# A nanobody against a DUF721 domain-containing protein

The starting design was a 116-residue nanobody (VHH) that sat along a helix of its target and the loop leading into that helix. The target was a DUF721 domain-containing protein from unclassified Candidatus Peregrinibacteria, and the sequence used may be just one domain of it. All structures and outcomes here came from a structure prediction model, so real binding may differ.

Target sequence: MTKAANRYGVGKEIQAVKICHDFSQMIPVLFYDKETPEKYIKPAYFKKDMLVIEVESPAWAQEIIMRKPQIIDEMNKKAGRQIIKSLRTQLR

Starting nanobody: EVQLVESGGGLVQPGRSLTLSCAASGFTISNAILGWYRQAPGKQRELVAAIYRSYPKYADSVKGRFTISRDNAKNSIYLQMNSLRPEDTALYYCAADDEDTDNLYWGQGTQVTVSS

This is the structural model for those sequences.
């Protein structure tokens, strides 16, 4: 769509900070059944349509992987477009 | 009319500090994605720092030396640049991505020159 063209060019990188912010705000909702998930899960960066999530342990990485389609869907709904295409974890 | 007006650039010696300011008018910065870009001669414009709400992010080359901040009451954005190096020499642009208008706005730029 033409209205997103500027954001895929020079301005695309600036949008990464909002994506990381929105993911941070979503962590307590996504993991309502866990105690203080925001201590163990943090956004690392967003590049090339991939959100990279930093986790404290392989167990938390598995929790993210299990919810991968949900996370991508909810984040794209909040953004109002299909901006996230993949999601990966890395250990802190 | 939307305007972003940068100020605070100049000529400084290596190791010194500068604070850049960007006054926004025609829109409210509180919900915008805000940033500072720079462009050195012969190079592409690059994002130096960005902030959304209270969440900042920095280019690796400036991390630990530069700090982006915002003052919603003054509708202004700042870049504190410490420990300046010759490679920081560039034209620095304030930028705002206003999701309500789906537009990225730019300032005119302010020149920072770091030289002995």

Residues are numbered sequentially along each chain, without an antibody numbering scheme.

In CDR1, I33 lay against target I14, Q15 and K18. From CDR2, A50, Y52, Y55 and K57 surrounded target V17, and both tyrosines joined R53 against target H21. CDR3 supplied acids: D97 and D102 formed salt bridges with target R7, and E99 with target K18. Framework residues Y37, L47 and W106 together covered target V10, E13 and I14.

Each step applied replacements to the best nanobody so far, called the reference, and was compared with it.

## The helix face and the CDR3 acids

Step 1 changed Y to W at position 52, D to H at 97, E to Q at 99 and D to V at 102, and the variant underperformed badly in silico. No reliable binding pose emerged. The acids that had paired with target R7 and K18 were gone, and a larger ring had to fit against target V17, K18 and H21. Either change could have hurt.

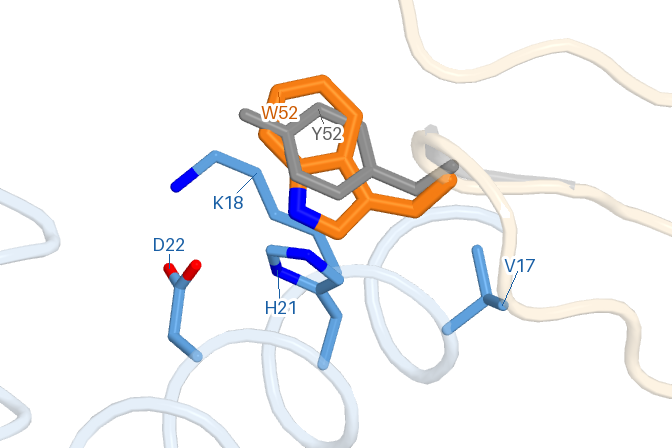
Y to W at position 52, overlaid on the reference pose, with the old side chain gray, the new one orange and target V17, K18, H21 and D22 blue. The close-ups each come from a single predicted structure, whose polar contacts are dashed; a bond that most other predictions lack is treated as absent in the text.

In step 2, I to L at position 33 and D to Y at 97 gave a design predicted to bind far more weakly. Its placement was uncertain, leaving only the old contacts as a guide. Leucine branches differently from isoleucine and may have fitted target I14, Q15 and K18 less well, while tyrosine put a bulky, neutral ring where aspartate had engaged target R7 and Q15.

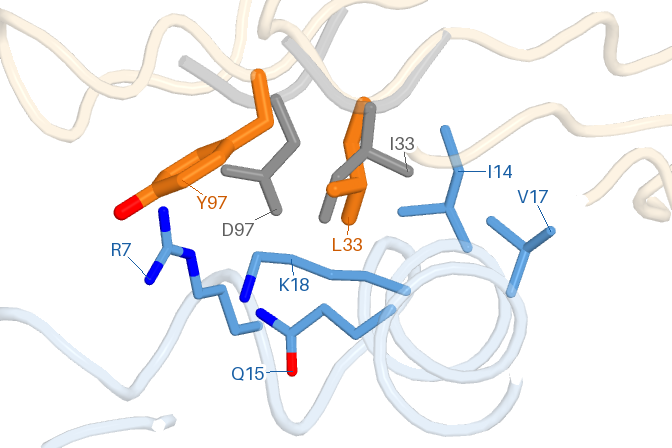
I to L at position 33 and D to Y at 97, overlaid on the reference pose near target R7, I14, Q15 and K18.

Step 3 combined I to M at position 33, Y to D at 52, E to D at 99 and L to N at 104, and predicted binding was much weaker. The complex could not be modelled with confidence. One plausible cause was the exchange of an aromatic cover over target V17, K18 and H21 for a small, charged group that is costly to bury.

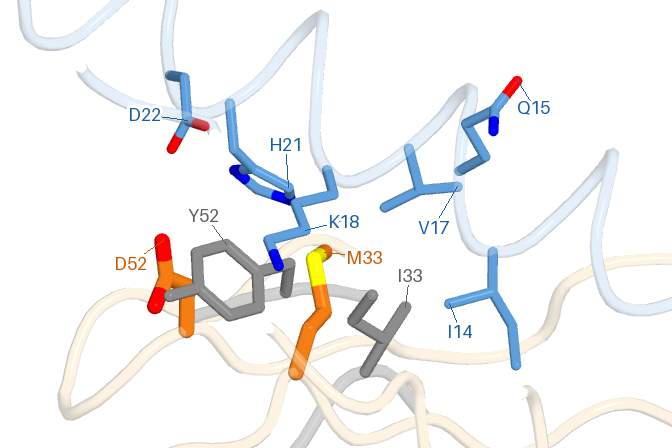
I to M at position 33 and Y to D at 52, with target I14, V17, K18 and H21.

With I to V at position 33, K to L at 57, D to E at 97 and L to D at 104, step 4 strongly underperformed in silico. It had no dependable pose. Valine offered less surface to the target helix, and a leucine side chain could not reproduce the hydrogen bond from binder K57 to the backbone of target A44, but neither effect was tested alone.

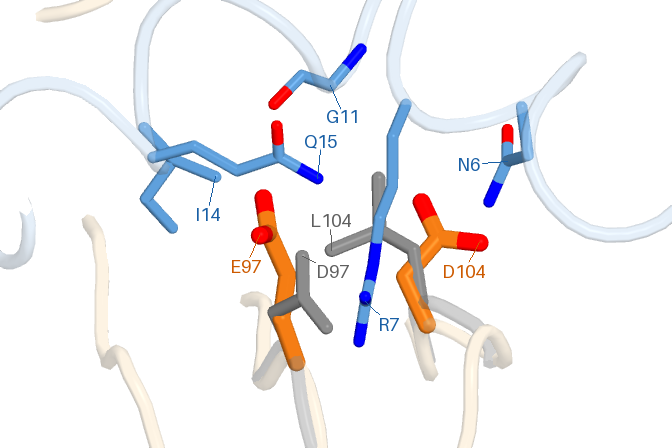
L to D at position 104 and D to E at 97, overlaid on the reference pose near target N6, R7, G11 and Q15.

Step 5 changed L to I at position 34, I to L at 51, D to S at 97 and D to E at 98, and performed about like the reference in silico. Binder positions 34, 51 and 98 only grazed the target. S97 kept the hydrogen bond to target Q15 without the salt bridge to R7, suggesting that this charge pair was dispensable.

Elsewhere, gains such as a hydrogen bond from the binder's T101 backbone to target Q15 appeared to balance losses, which included the salt bridge from E99 to target K18. The starting design remained the reference.

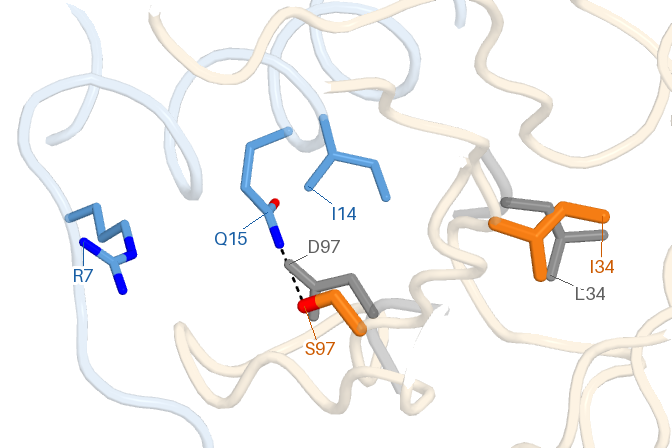
D to S at position 97 and L to I at 34, with target R7, I14 and Q15.

## Around target I14 and V17

Step 6, G to M at position 35 and L to A at 104, was predicted to bind much more weakly. Its position on the target was unresolved. Binder G35 had lain just within reach of target I14, so there may have been no room for a long side chain. Binder L104 had only brushed target N6 and G11.

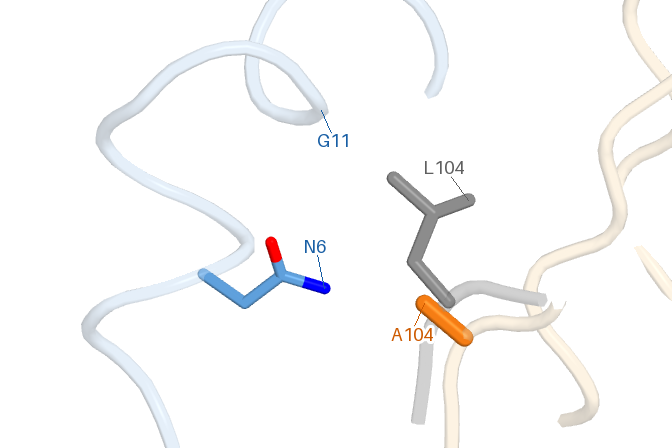
L to A at position 104, overlaid on the reference pose near target N6 and G11.

In step 7, L to M at position 34 and A to M at 50 underperformed by a wide margin in silico. No trustworthy new contacts were available. The methyl group of binder A50 had rested directly on target V17, and methionine may have pushed the helix away. Binder L34 had made only marginal contact with target I14.

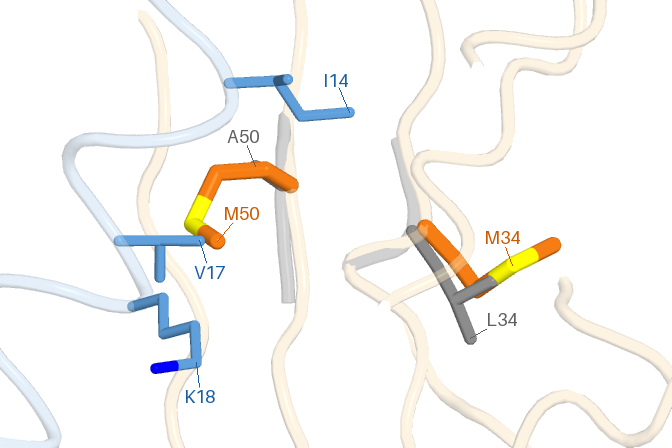
A to M at position 50 and L to M at 34, overlaid on the reference pose near target I14, V17 and K18.

Step 8 paired G to L at position 35 with D to Y at 102, and modelled binding weakened sharply. The variant found no convincing pose. Added bulk near target I14 was again a suspect, although the acid that binder position 102 had offered to target R7 disappeared at the same time.

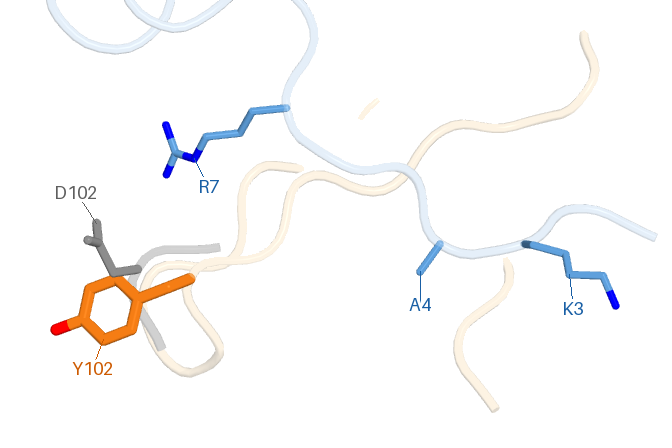
D to Y at position 102, with target K3, A4 and R7.

## CDR2 along the helix

Step 9 changed Y to F at position 52 and K to M at 57, and the design was predicted to bind more tightly. F52 stayed against target K18 and H21 but no longer packed against V17. M57 gave up lysine's hydrogen bond to the target A44 backbone and lay against target C20 as well as V17. A flexible, uncharged side chain plausibly suited that nonpolar patch.

Farther away, the backbones of binder V2 and L4 gained hydrogen bonds to target T2, and binder L104 settled against target G11. Neither replacement was tested alone, and both were carried into the new reference.

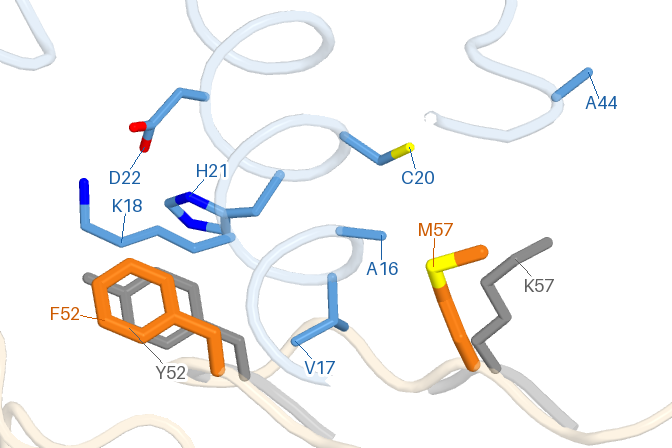
Y to F at position 52 and K to M at 57, with target V17, K18, C20, H21 and A44.

Step 10 introduced L to F at position 34, Y to I at 55, D to T at 97 and Y to A at 105, and greatly underperformed the new reference in silico. The binding arrangement was left uncertain. Binder Y55 had spanned target V17, C20, H21 and P43, and Y105 had covered target T2 and A4. The smaller side chains probably could not supply the same broad surfaces.

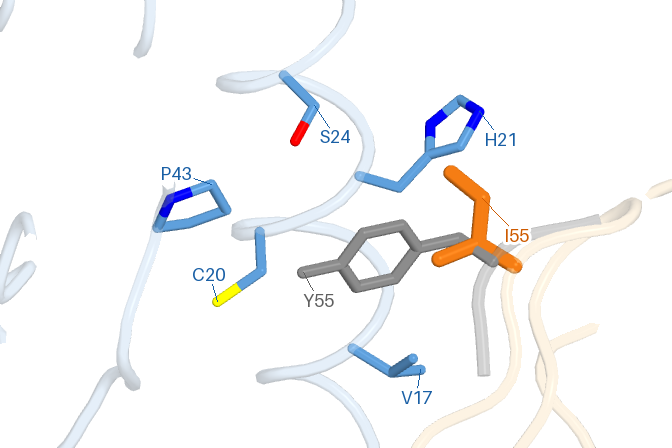
Y to I at position 55, overlaid on the reference pose near target V17, C20, H21 and P43.

After A to N at position 50 and R to K at 53 in step 11, binding was predicted to be far weaker. The nanobody could not be placed reliably. Asparagine brought a larger, polar group to target V17, and a lack of space there would also fit step 7. Lysine, meanwhile, lacked the flat end group of binder R53, a residue that had leaned on target H21.

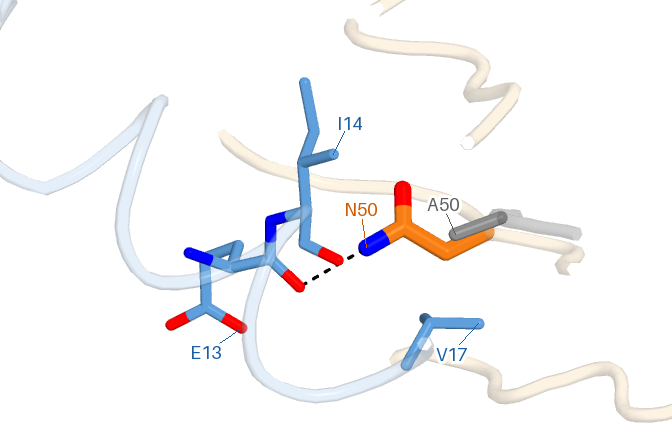
A to N at position 50, with target E13, I14 and V17.

Step 12 changed F to W at position 52 and D to S at 102, and underperformed heavily in silico. No credible pose resulted. As in step 1, tryptophan may have been too large for the site beside target K18 and H21. Serine also removed the charge that had paired with target R7, so the cause remained ambiguous.

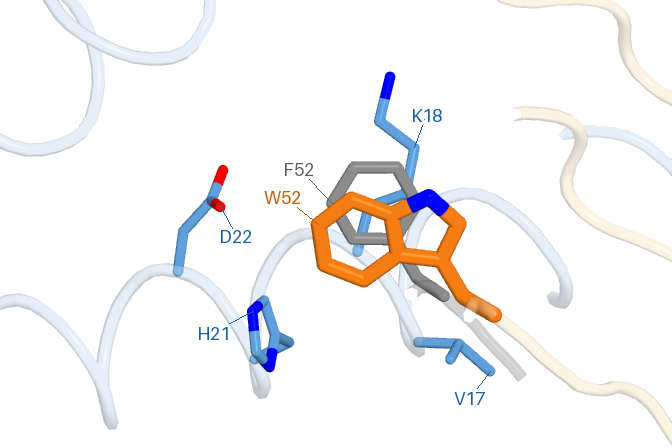
F to W at position 52, with target V17, K18, H21 and D22.

## The CDR2 rings and the flanking loops

Step 13 combined F to Y at position 52, Y to F at 55, E to W at 99 and D to G at 102, and outperformed the reference in silico. Y52 regained packing against target V17, while F55 kept target V17, C20 and H21 but lost P43. Binder E99 had by then only skimmed target R7 and K18. In its place, W99 packed against target Q15, K18, A79, R81 and I83, hydrogen-bonded to the backbone of A79 and used its own backbone to bond with R81.

G102 surrendered the salt bridge to target R7, and contacts from binder V2 to target T2, R53 to target H21 and L104 to target I14 also lapsed. Tryptophan's reach from the helix to a second target segment may have outweighed these losses, although its effect was not isolated. All four replacements were carried forward.

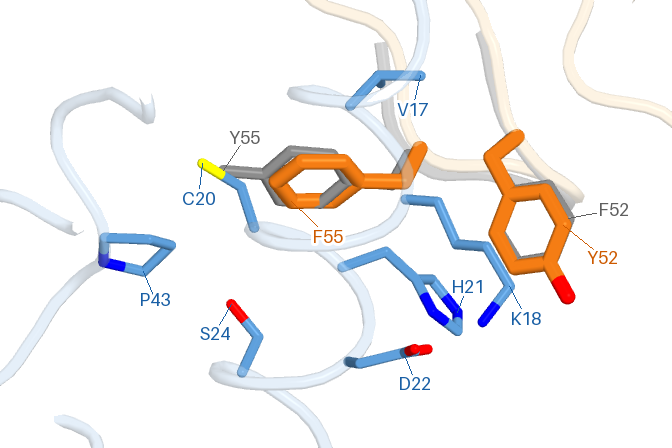
Y to F at position 55 and F to Y at 52, with target V17, K18, C20, H21 and P43.

In step 14, I to T at position 33, Y to A at 52, L to Y at 104 and Y to D at 105 made predicted binding much weaker. The modelled complex was too uncertain to interpret. Threonine and alanine removed nonpolar surface that had faced the target helix. The other replacements may have disturbed the packing of binder L104 against target G11 and of Y105 against target M1.

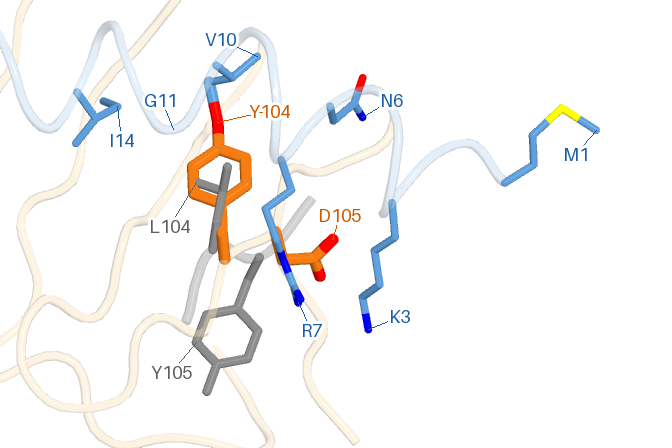
L to Y at position 104 and Y to D at 105, with target M1, K3, N6 and G11.

Step 15, Y to F at position 52 and F to Y at 55, roughly matched the reference in silico. Both rings kept their target partners, and binder R53 returned to target H21. The rings therefore seemed to matter more than which one bore a hydroxyl. The swap was not retained.

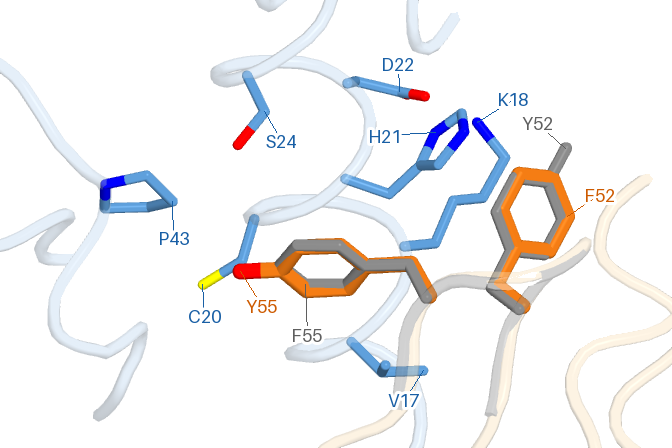
F to Y at position 55 and Y to F at 52, with target V17, K18, C20 and H21.

Step 16 changed G to L at position 35, M to I at 57, D to M at 97 and L to Q at 104, and was predicted to bind far more weakly. It lacked a well-defined pose. Leucine may have crowded target I14, and branched isoleucine may not have followed methionine's path across target V17 and C20. M97 also lacked the carboxylate that had hydrogen-bonded to target Q15.

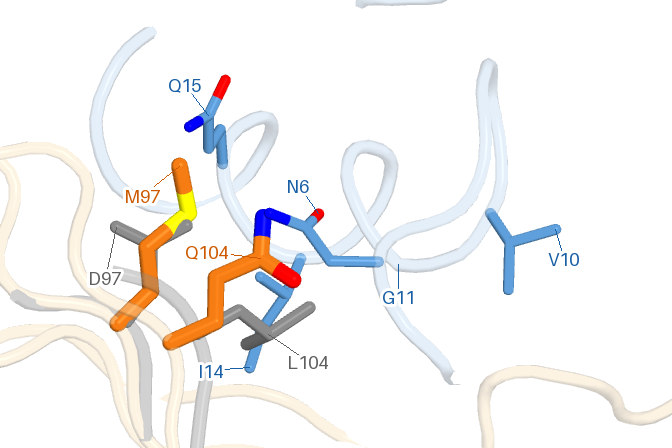
L to Q at position 104 and D to M at 97, overlaid on the reference pose near target G11, I14 and Q15.

With I to M at position 51 and Y to E at 52, step 17 underperformed severely in silico. No reliable placement was found. Binder I51 had scarcely reached target V17, whereas Y52 had covered target V17, K18 and H21. Loss of the ring was thus the likelier cause, even though glutamate could in principle have paired with target K18.

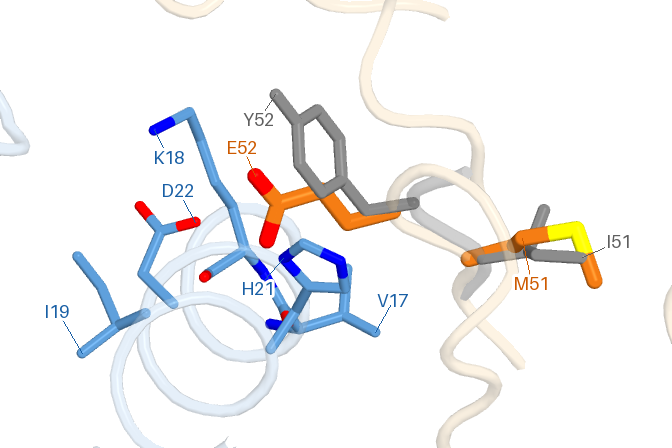
Y to E at position 52 and I to M at 51, overlaid on the reference pose near target V17, K18 and H21.

## The interface as a whole

The best design overall came from step 13. It far outperformed the start in silico and had a confidently predicted interface. Its net replacements were Y to F at position 55, K to M at 57, E to W at 99 and D to G at 102.

Final nanobody: EVQLVESGGGLVQPGRSLTLSCAASGFTISNAILGWYRQAPGKQRELVAAIYRSFPMYADSVKGRFTISRDNAKNSIYLQMNSLRPEDTALYYCAADDWDTGNLYWGQGTQVTVSS

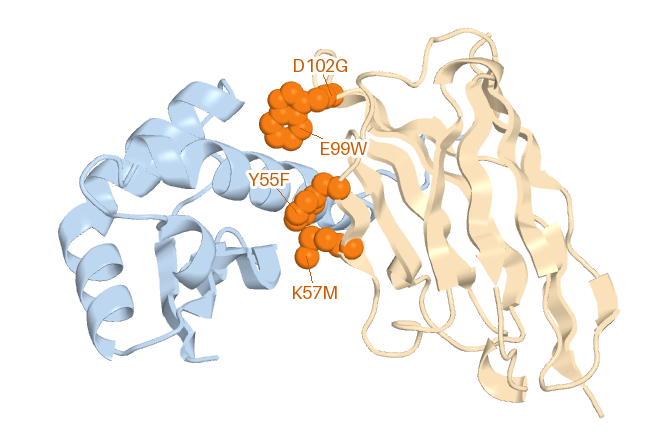
The whole final complex, with the target pale blue, the binder pale orange and the side chains that differ from the start as orange spheres.

The predictions favored a binder that covered the target helix from I14 to H21 with closely fitting, largely nonpolar side chains. That meant isoleucine at binder position 33, tyrosine or phenylalanine at 52 and 55, and methionine at 57, supported by framework Y37, L47 and W106. In CDR3, they favored aspartate or serine at 97 to hydrogen-bond with target Q15, and a design with tryptophan at 99 reaching target A79, R81 and I83. The original salt bridges were not required in that setting.

The predictions disfavored designs that enlarged binder G35 or A50, replaced I33 or L104, removed the ring at 55, or put tryptophan, alanine or an acid at 52. Because every step combined replacements, these preferences were inferred from patterns across designs, and no single residue's contribution was established.